# Design review: an antibody Fv against an archaeal RNA-binding protein

Target, an RNA-binding protein from Archaea: MVMPLNVLEKSVNKRIHLLLKDNRQLEGKLVGYDDYMNMVLEDTEETKDEQVRRIGTVVLRGNNVVAIVPR

Starting Fv: VH: QVQLQQSGPRLVRPSQTLSLTCAISGDSVSNTDGYWNWIRQSPSRGLEWLGYTHYLDEWKNDYAVSVKSRITVNPDTSRNQFTLQLNSVTPEDTALYYCARNILLGPLDYWGQGTLVTVSS VL: QSALTQPASVSGSPGQSITISCTGTSSDIGGDTLVSWYQQHPDKAPKVLLYYVKFRASGVSSRFSGSKSGNTASLTISGLQAEDQADYHCSSYLSSNAWVFGGGTKLTVL

Folding the sequences together gives this model.
Amino acid sequence: MVMPLNVLEKSVNKRIHLLLKDNRQLEGKLVGYDDYMNMVLEDTEETKDEQVRRIGTVVLRGNNVVAIVPR
Amino acid sequence: QVQLQQSGPRLVRPSQTLSLTCAISGDSVSNTDGYWNWIRQSPSRGLEWLGYTHYLDEWKNDYAVSVKSRITVNPDTSRNQFTLQLNSVTPEDTALYYCARNILLGPLDYWGQGTLVTVSS
Amino acid sequence: QSALTQPASVSGSPGQSITISCTGTSSDIGGDTLVSWYQQHPDKAPKVLLYYVKFRASGVSSRFSGSKSGNTASLTISGLQAEDQADYHCSSYLSSNAWVFGGGTKLTVL
């Protein structure tokens, strides 16, 4: 079983793909994280209802994350 | 605008407990995004992080290994403040003490004014 | 001993550029994922200059820039001015929500 924090540790400075509880998807470069899975992403793209927008730098609360898709 | 106002005694005798208070305005100590830190500074050690208190569903604390056996950081939601208690002090604990906030992975963006605490007989 | 290594002092003349290094001494403590820089004038609390390696805090001049390579972060100050004379501290924010600081660098503007 792959532990979520192990995925984040290996993904620092790489792009990651996230599924959020409200069905948004985020893809961005992981700059940092903590043990609560709060994250800082850069160059972030948000996908909601098939609409994509660029949202830049985001601080994301870990409790909103459903899944992490490593690259 | 967030402000952190420190108070507490400036002179503490060896073996006693150092107690400092940091009063918060413009934010809540129970802000679930906020980490409420104590940091000290001395010529020999520079800046040294001591510990934090943080609220998310429950209060969580963590402390630097160097002081973990002697330190407690406590929130006070009714007065919107947090405190440092450092037990069994020695002259090595003489330092300028700061409280400071960081929000979710962010920098220490607001600092108290600092309290110089001298530990001597 | 701090976990992050900075030079004890750096000097420069008005108008010059200088760089202050900050090197981690272990992978967990010296990691460079969330690096911040603080400026501290005499008798003042530290004030954040940069965070997330290269992002400037509100009101900070573009003369201050940051970068990272491997286990070393760098603060570069271009166009030195007299008011830049201060102590500069690097820090790393660990995934445990703990802070680690460098030993500090005293910048003298000659």

The site lies mostly on the target's strands, where hydrophobic V31, Y33, M39, V40 and V59 sit alongside polar N38 and acidic D34. Target loops add acidic D35 and basic R61. The starting Fv covers the middle of this surface with CDR-H3 and reaches the surroundings with its other loops.

Binder residues are marked heavy or light, and numbering runs sequentially along each chain rather than by an antibody scheme. All structures and binding outcomes here are computational estimates, and none has been measured.

## Heavy D33H/L105R and light N97R

Heavy D33 forms a salt bridge with target R61, heavy L105 rests against target Y33, D34, N38, M39 and V40, and light N97 hydrogen-bonds to target D34. Given these swaps, the mutant is expected to fall far short of the current lead, the starting Fv. It cannot be placed reliably on the target. Burying arginine in a largely hydrophobic spot is a plausible cause, but the three effects cannot be separated.

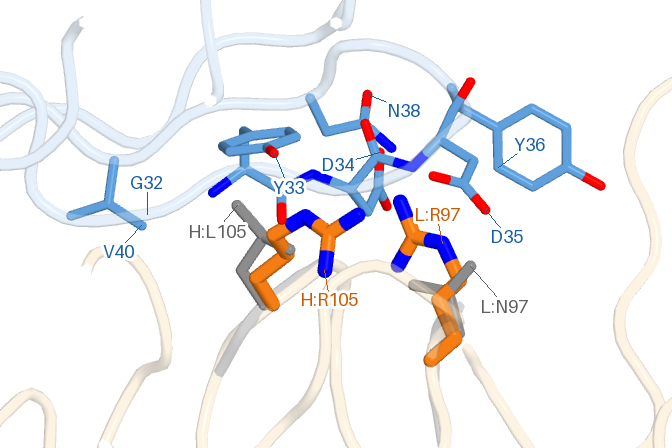
Heavy L105R and light N97R are laid onto the earlier pose near target Y33, D34 and V40, with old side chains gray, new ones orange and target residues blue. In every panel, a dashed line is a polar contact in that particular model; the text goes by what most predictions agree on, which may be fewer bonds.

## Light N97L

Light N97, in CDR-L3, both touches and hydrogen-bonds to target D34. The swap to leucine weakens predicted affinity and leaves the pose uncertain. Leucine is similar in size but has no amide to offer the carboxylate, which probably explains the loss.

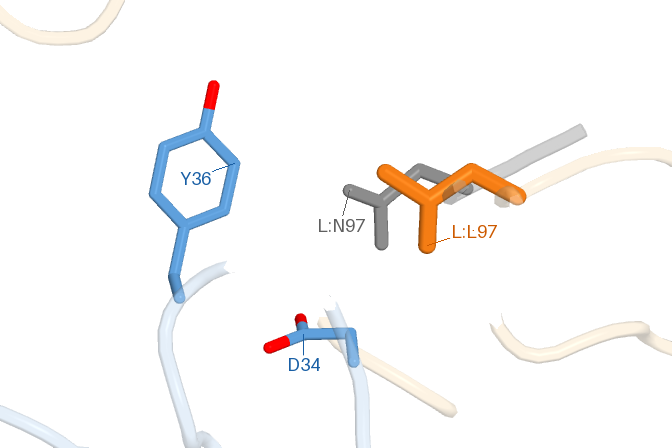
Light N97L is shown beside target D34 and Y36.

## Heavy D33H/L105R and light F55I

Heavy D33 pairs with target R61, heavy L105 covers the central strands, and light F55 lies against target T57. The mutant's modelled interaction loses much of its strength against the current lead, and no dependable pose emerges. The heavy swaps shared with the earlier triple mutant are the likely suspects, though neither is isolated.

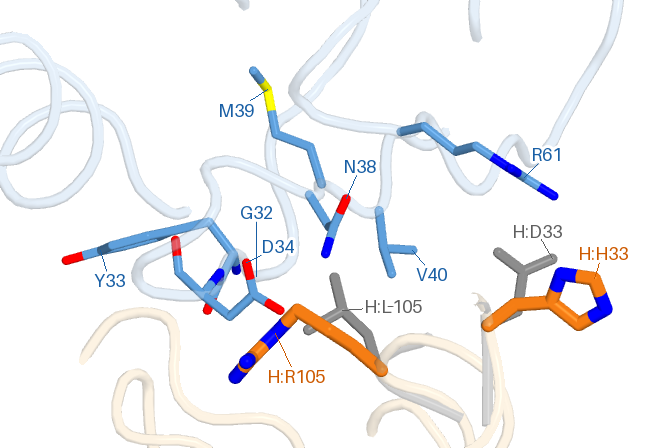
Heavy D33H/L105R is laid onto the earlier pose near target Y33, N38, V40 and R61.

## Light Y52D

Light Y52, in CDR-L2, leans on target V40 and V59. The computed verdict on aspartate is strongly destabilizing for binding. The pose is unresolved, but a short, charged side chain would presumably cover these valines poorly and pay a price for shedding water.

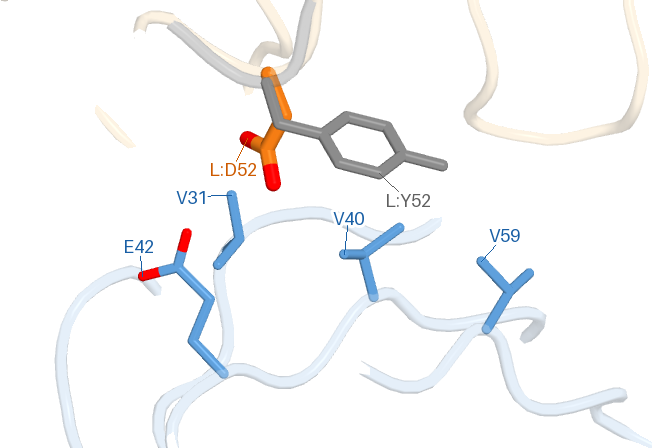
Light Y52D is laid onto the earlier pose near target V31, V40, E42 and V59.

## Light N97S

Serine replaces the light N97 amide that bonds to target D34. In this mutant, predicted binding is diminished, with no trustworthy pose. Serine can donate a hydrogen bond but may be too short to make this one, so polarity alone seems insufficient.

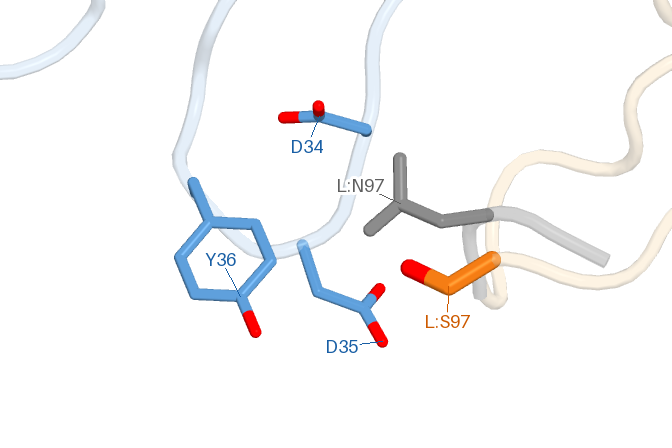
Light N97S is shown with target D34, D35 and Y36.

## Light Y52H

Histidine replaces the light Y52 ring over target V40 and V59. Given this swap, the mutant is expected to roughly equal the current lead, and it is not carried forward. Histidine still meets target V40, though not V59, suggesting that a ring over V40 supplies most of what the position needs.

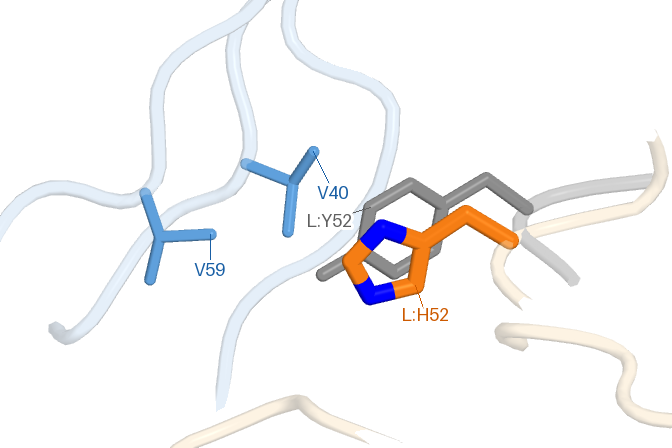
Light Y52H is shown with target V40 and V59.

## Light S95G

Light S95, in CDR-L3, touches target Y33 and shares a backbone-to-backbone hydrogen bond with target D35. Glycine weakens predicted affinity, and the mutant's placement is uncertain. Glycine could make the same backbone bond, so a looser loop or the missing side chain is the likelier cause.

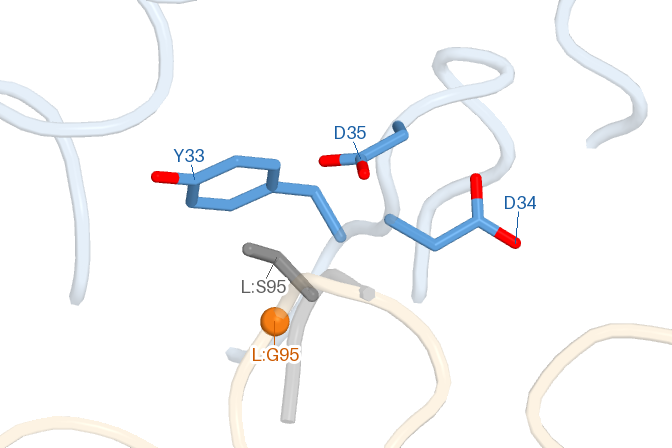
Light S95G is shown with target Y33, D34 and D35.

## Heavy D33E

Heavy D33, in CDR-H1, pairs its charge with target R61. With glutamate, the modelled interaction keeps about the strength of the current lead, which remains the starting Fv. The longer side chain retains the salt bridge and also lies against the arginine, apparently to little extra benefit.

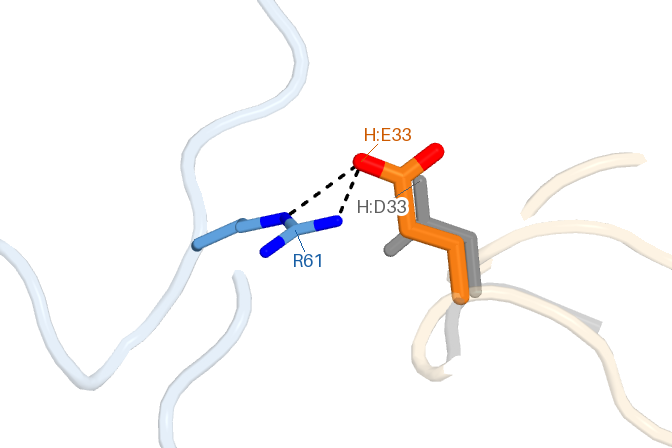
Heavy D33E is shown beside target R61.

## Heavy I103Q and light G31R/F55K

Heavy I103 and light G31 have no consistent target contact, while light F55 touches target T57. The computed verdict is stabilizing for binding, and all three swaps enter the current lead.

Light R31 hydrogen-bonds to the backbone of target Y33, light K55 forms a salt bridge with target E42, and heavy Q103 remains unengaged. Target R61 trades its salt bridge with heavy D33 for contacts with heavy L56 and the backbone of heavy T32. Light Y52 gains target V31, while light S95 leaves target Y33 and light N97 loses its bond to target D34. Added positive charge plausibly suits the site's acidic residues, but no single swap can take the credit.

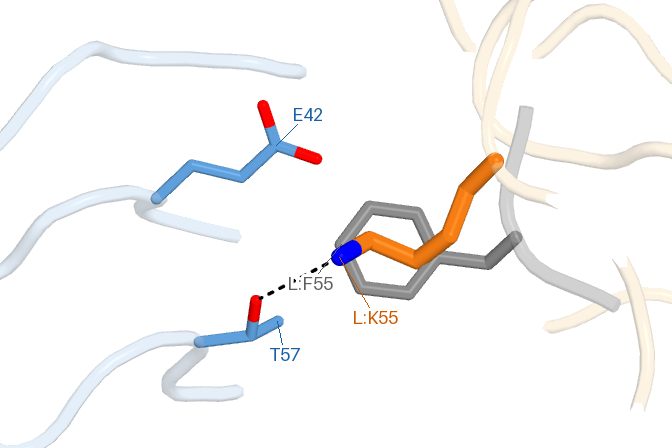
Light F55K is shown with target E42 and T57.

## Light D32N

In the current lead, light D32 of CDR-L1 sits against target V12 and G32. The swap to asparagine improves predicted affinity and is carried forward.

Light N32 itself holds no steady contact. Light R31 now touches target E9 and light K55 settles against target E42, while light L34 leaves target G32. These contacts do not clearly explain the gain, though removing a negative charge near an acidic surface may help.

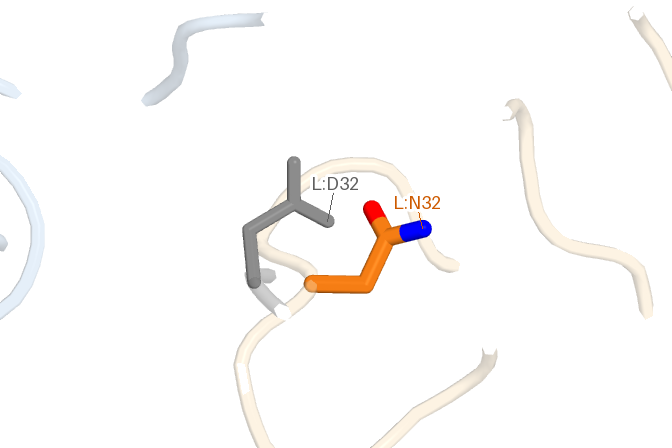
Light D32N is shown with the old binder laid onto the new pose and no target residue close enough to draw.

## Heavy L56N/N102G and light S96G

Heavy L56 touches target R61, whereas heavy N102 and light S96 have no regular partner on the target. In this mutant, predicted binding is diminished, so the current lead stands. Heavy N56 still meets target R61, and heavy H54 gains a hydrogen bond to it. The contacts leave the loss unexplained, but the glycines might make both CDR3 loops too flexible.

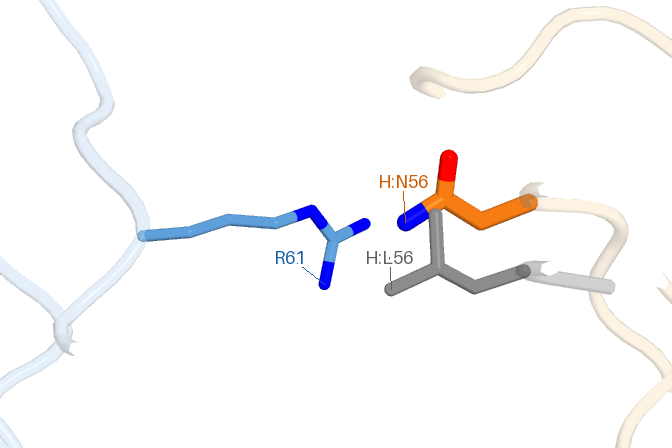
Heavy L56N is shown beside target R61.

## Light T33N

Light T33, in CDR-L1, contacts target V12 and Y33 and hydrogen-bonds to the latter's backbone. Given asparagine here, the mutant is expected to surpass the current lead by a wide margin, and it takes over that role.

The pose shifts. Light N33 hydrogen-bonds to target N13 and lies against target V31, bonding to that residue's backbone through both its own backbone and its side chain. Light R31 gains a salt bridge with target D35 and light N32 meets target V12 and G32, while the contacts with target E9 and E42 disappear. An amide can donate and accept hydrogen bonds at once, which likely lets it fasten the loop to the strand.

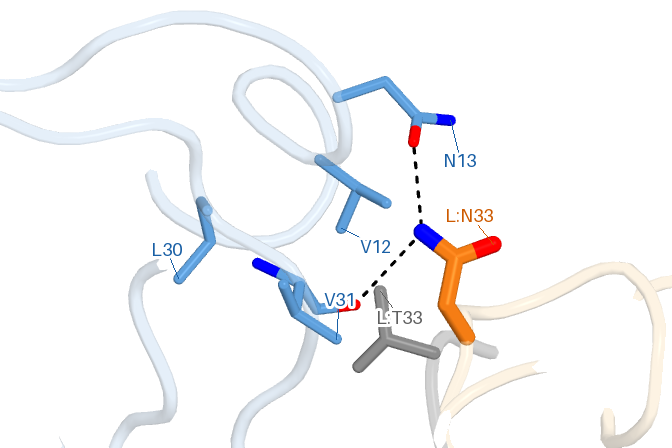
Light T33N is shown near target V12, N13, L30 and V31, with the old binder laid onto the new pose.

## Heavy L105V

Heavy L105, in CDR-H3, now nestles among target D34, N38, M39 and V40. Valine sharply weakens predicted affinity and is not kept.

The pose moves, with valine touching target G32, Y33, N38 and V40 but no longer D34 or M39. Light R31 loses its salt bridge, and light N32 no longer rests on target V12 and G32. The shorter, beta-branched side chain probably seats differently, pulling CDR-L1 out of register.

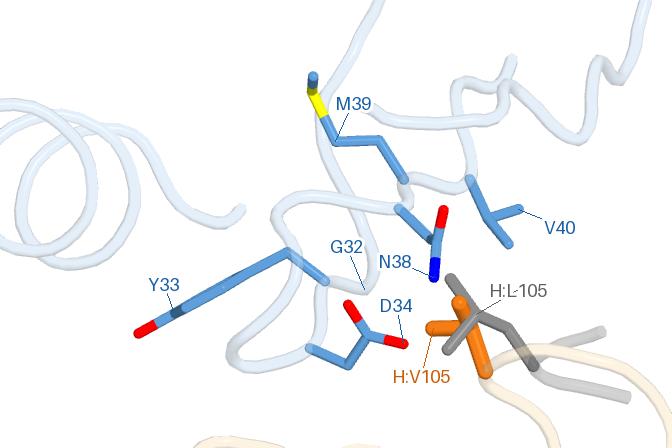
Heavy L105V is shown among target G32, Y33, D34, N38, M39 and V40.

## Heavy L105W and light N33W/N97L

Heavy L105 fills the central patch, light N33 bonds to target N13 and V31, and light N97 now lacks a stable contact. The mutant's modelled interaction is far weaker than the current lead's, with no credible pose. Tryptophan may be too bulky at either closely fitted position, but the blame cannot be assigned to one swap.

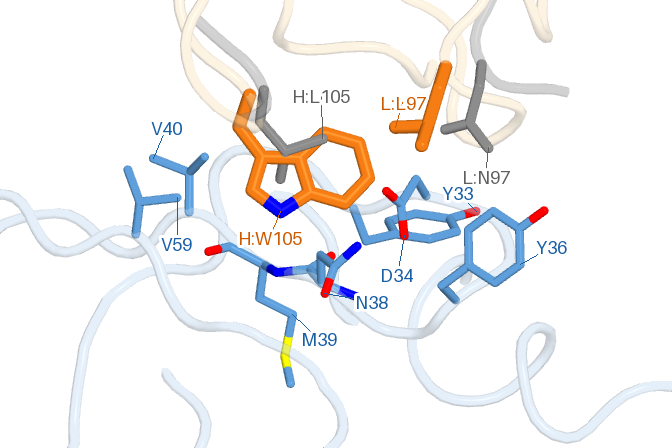
Heavy L105W and light N97L are laid onto the earlier pose near target D34, Y36, N38, M39 and V40.

## Light N33M

Methionine replaces the light N33 amide that links target N13 and the backbone of target V31. In this mutant, predicted binding is diminished, and the current lead stays. Methionine touches target V12, N13 and V31 without hydrogen bonding, and light R31 loses its salt bridge with target D35. Nonpolar contact seems unable to substitute for the amide's bonds.

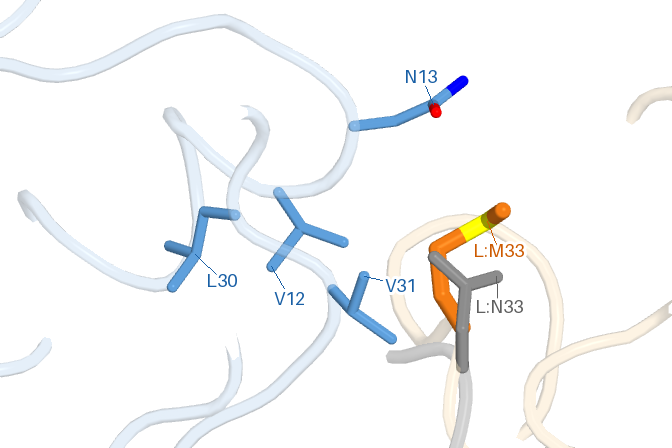
Light N33M is shown with target V12, N13, L30 and V31.

## The lead with heavy I103Q and light G31R/D32N/T33N/F55K

This design ranks best overall, with a confidently modelled interface and far better predicted binding than the starting Fv.

Final Fv: VH: QVQLQQSGPRLVRPSQTLSLTCAISGDSVSNTDGYWNWIRQSPSRGLEWLGYTHYLDEWKNDYAVSVKSRITVNPDTSRNQFTLQLNSVTPEDTALYYCARNQLLGPLDYWGQGTLVTVSS VL: QSALTQPASVSGSPGQSITISCTGTSSDIGRNNLVSWYQQHPDKAPKVLLYYVKKRASGVSSRFSGSKSGNTASLTISGLQAEDQADYHCSSYLSSNAWVFGGGTKLTVL

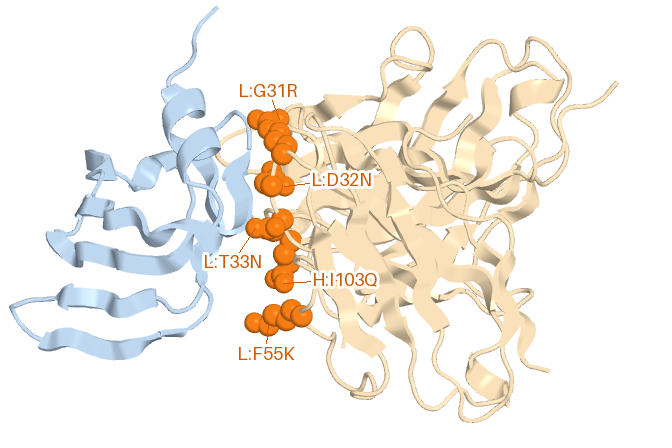
The whole final complex shows the target in pale blue, the binder in pale orange and side chains that differ from the start as orange spheres.

## What this target wants from a binder

The predictions favor a hydrophobic center with polar anchors around it. Leucine at heavy 105 fits against target D34, N38, M39 and V40, flanked by heavy L104 on target N38, V59 and R61. Light 52 suits a ring over target V40, with tyrosine and histidine about equal in the starting Fv.

In CDR-L1, the clearest preference is asparagine at light 33, bonding to target N13 and the V31 backbone. Neutral asparagine is also favored over aspartate at light 32. Light R31 pairs with target D35 and light K55 ends up hydrogen-bonded to target T57, though these two are supported only as a group with heavy Q103. In the starting Fv, light S95 and N97 outrank their tested replacements near target D34 and D35.

The predictions argue against valine at heavy 105, aspartate at light 52, methionine at light 33 and glycine at light 95. On the weaker evidence of combined swaps, they also discourage arginine or tryptophan at heavy 105, tryptophan at light 33 and further glycines in the CDR3 loops.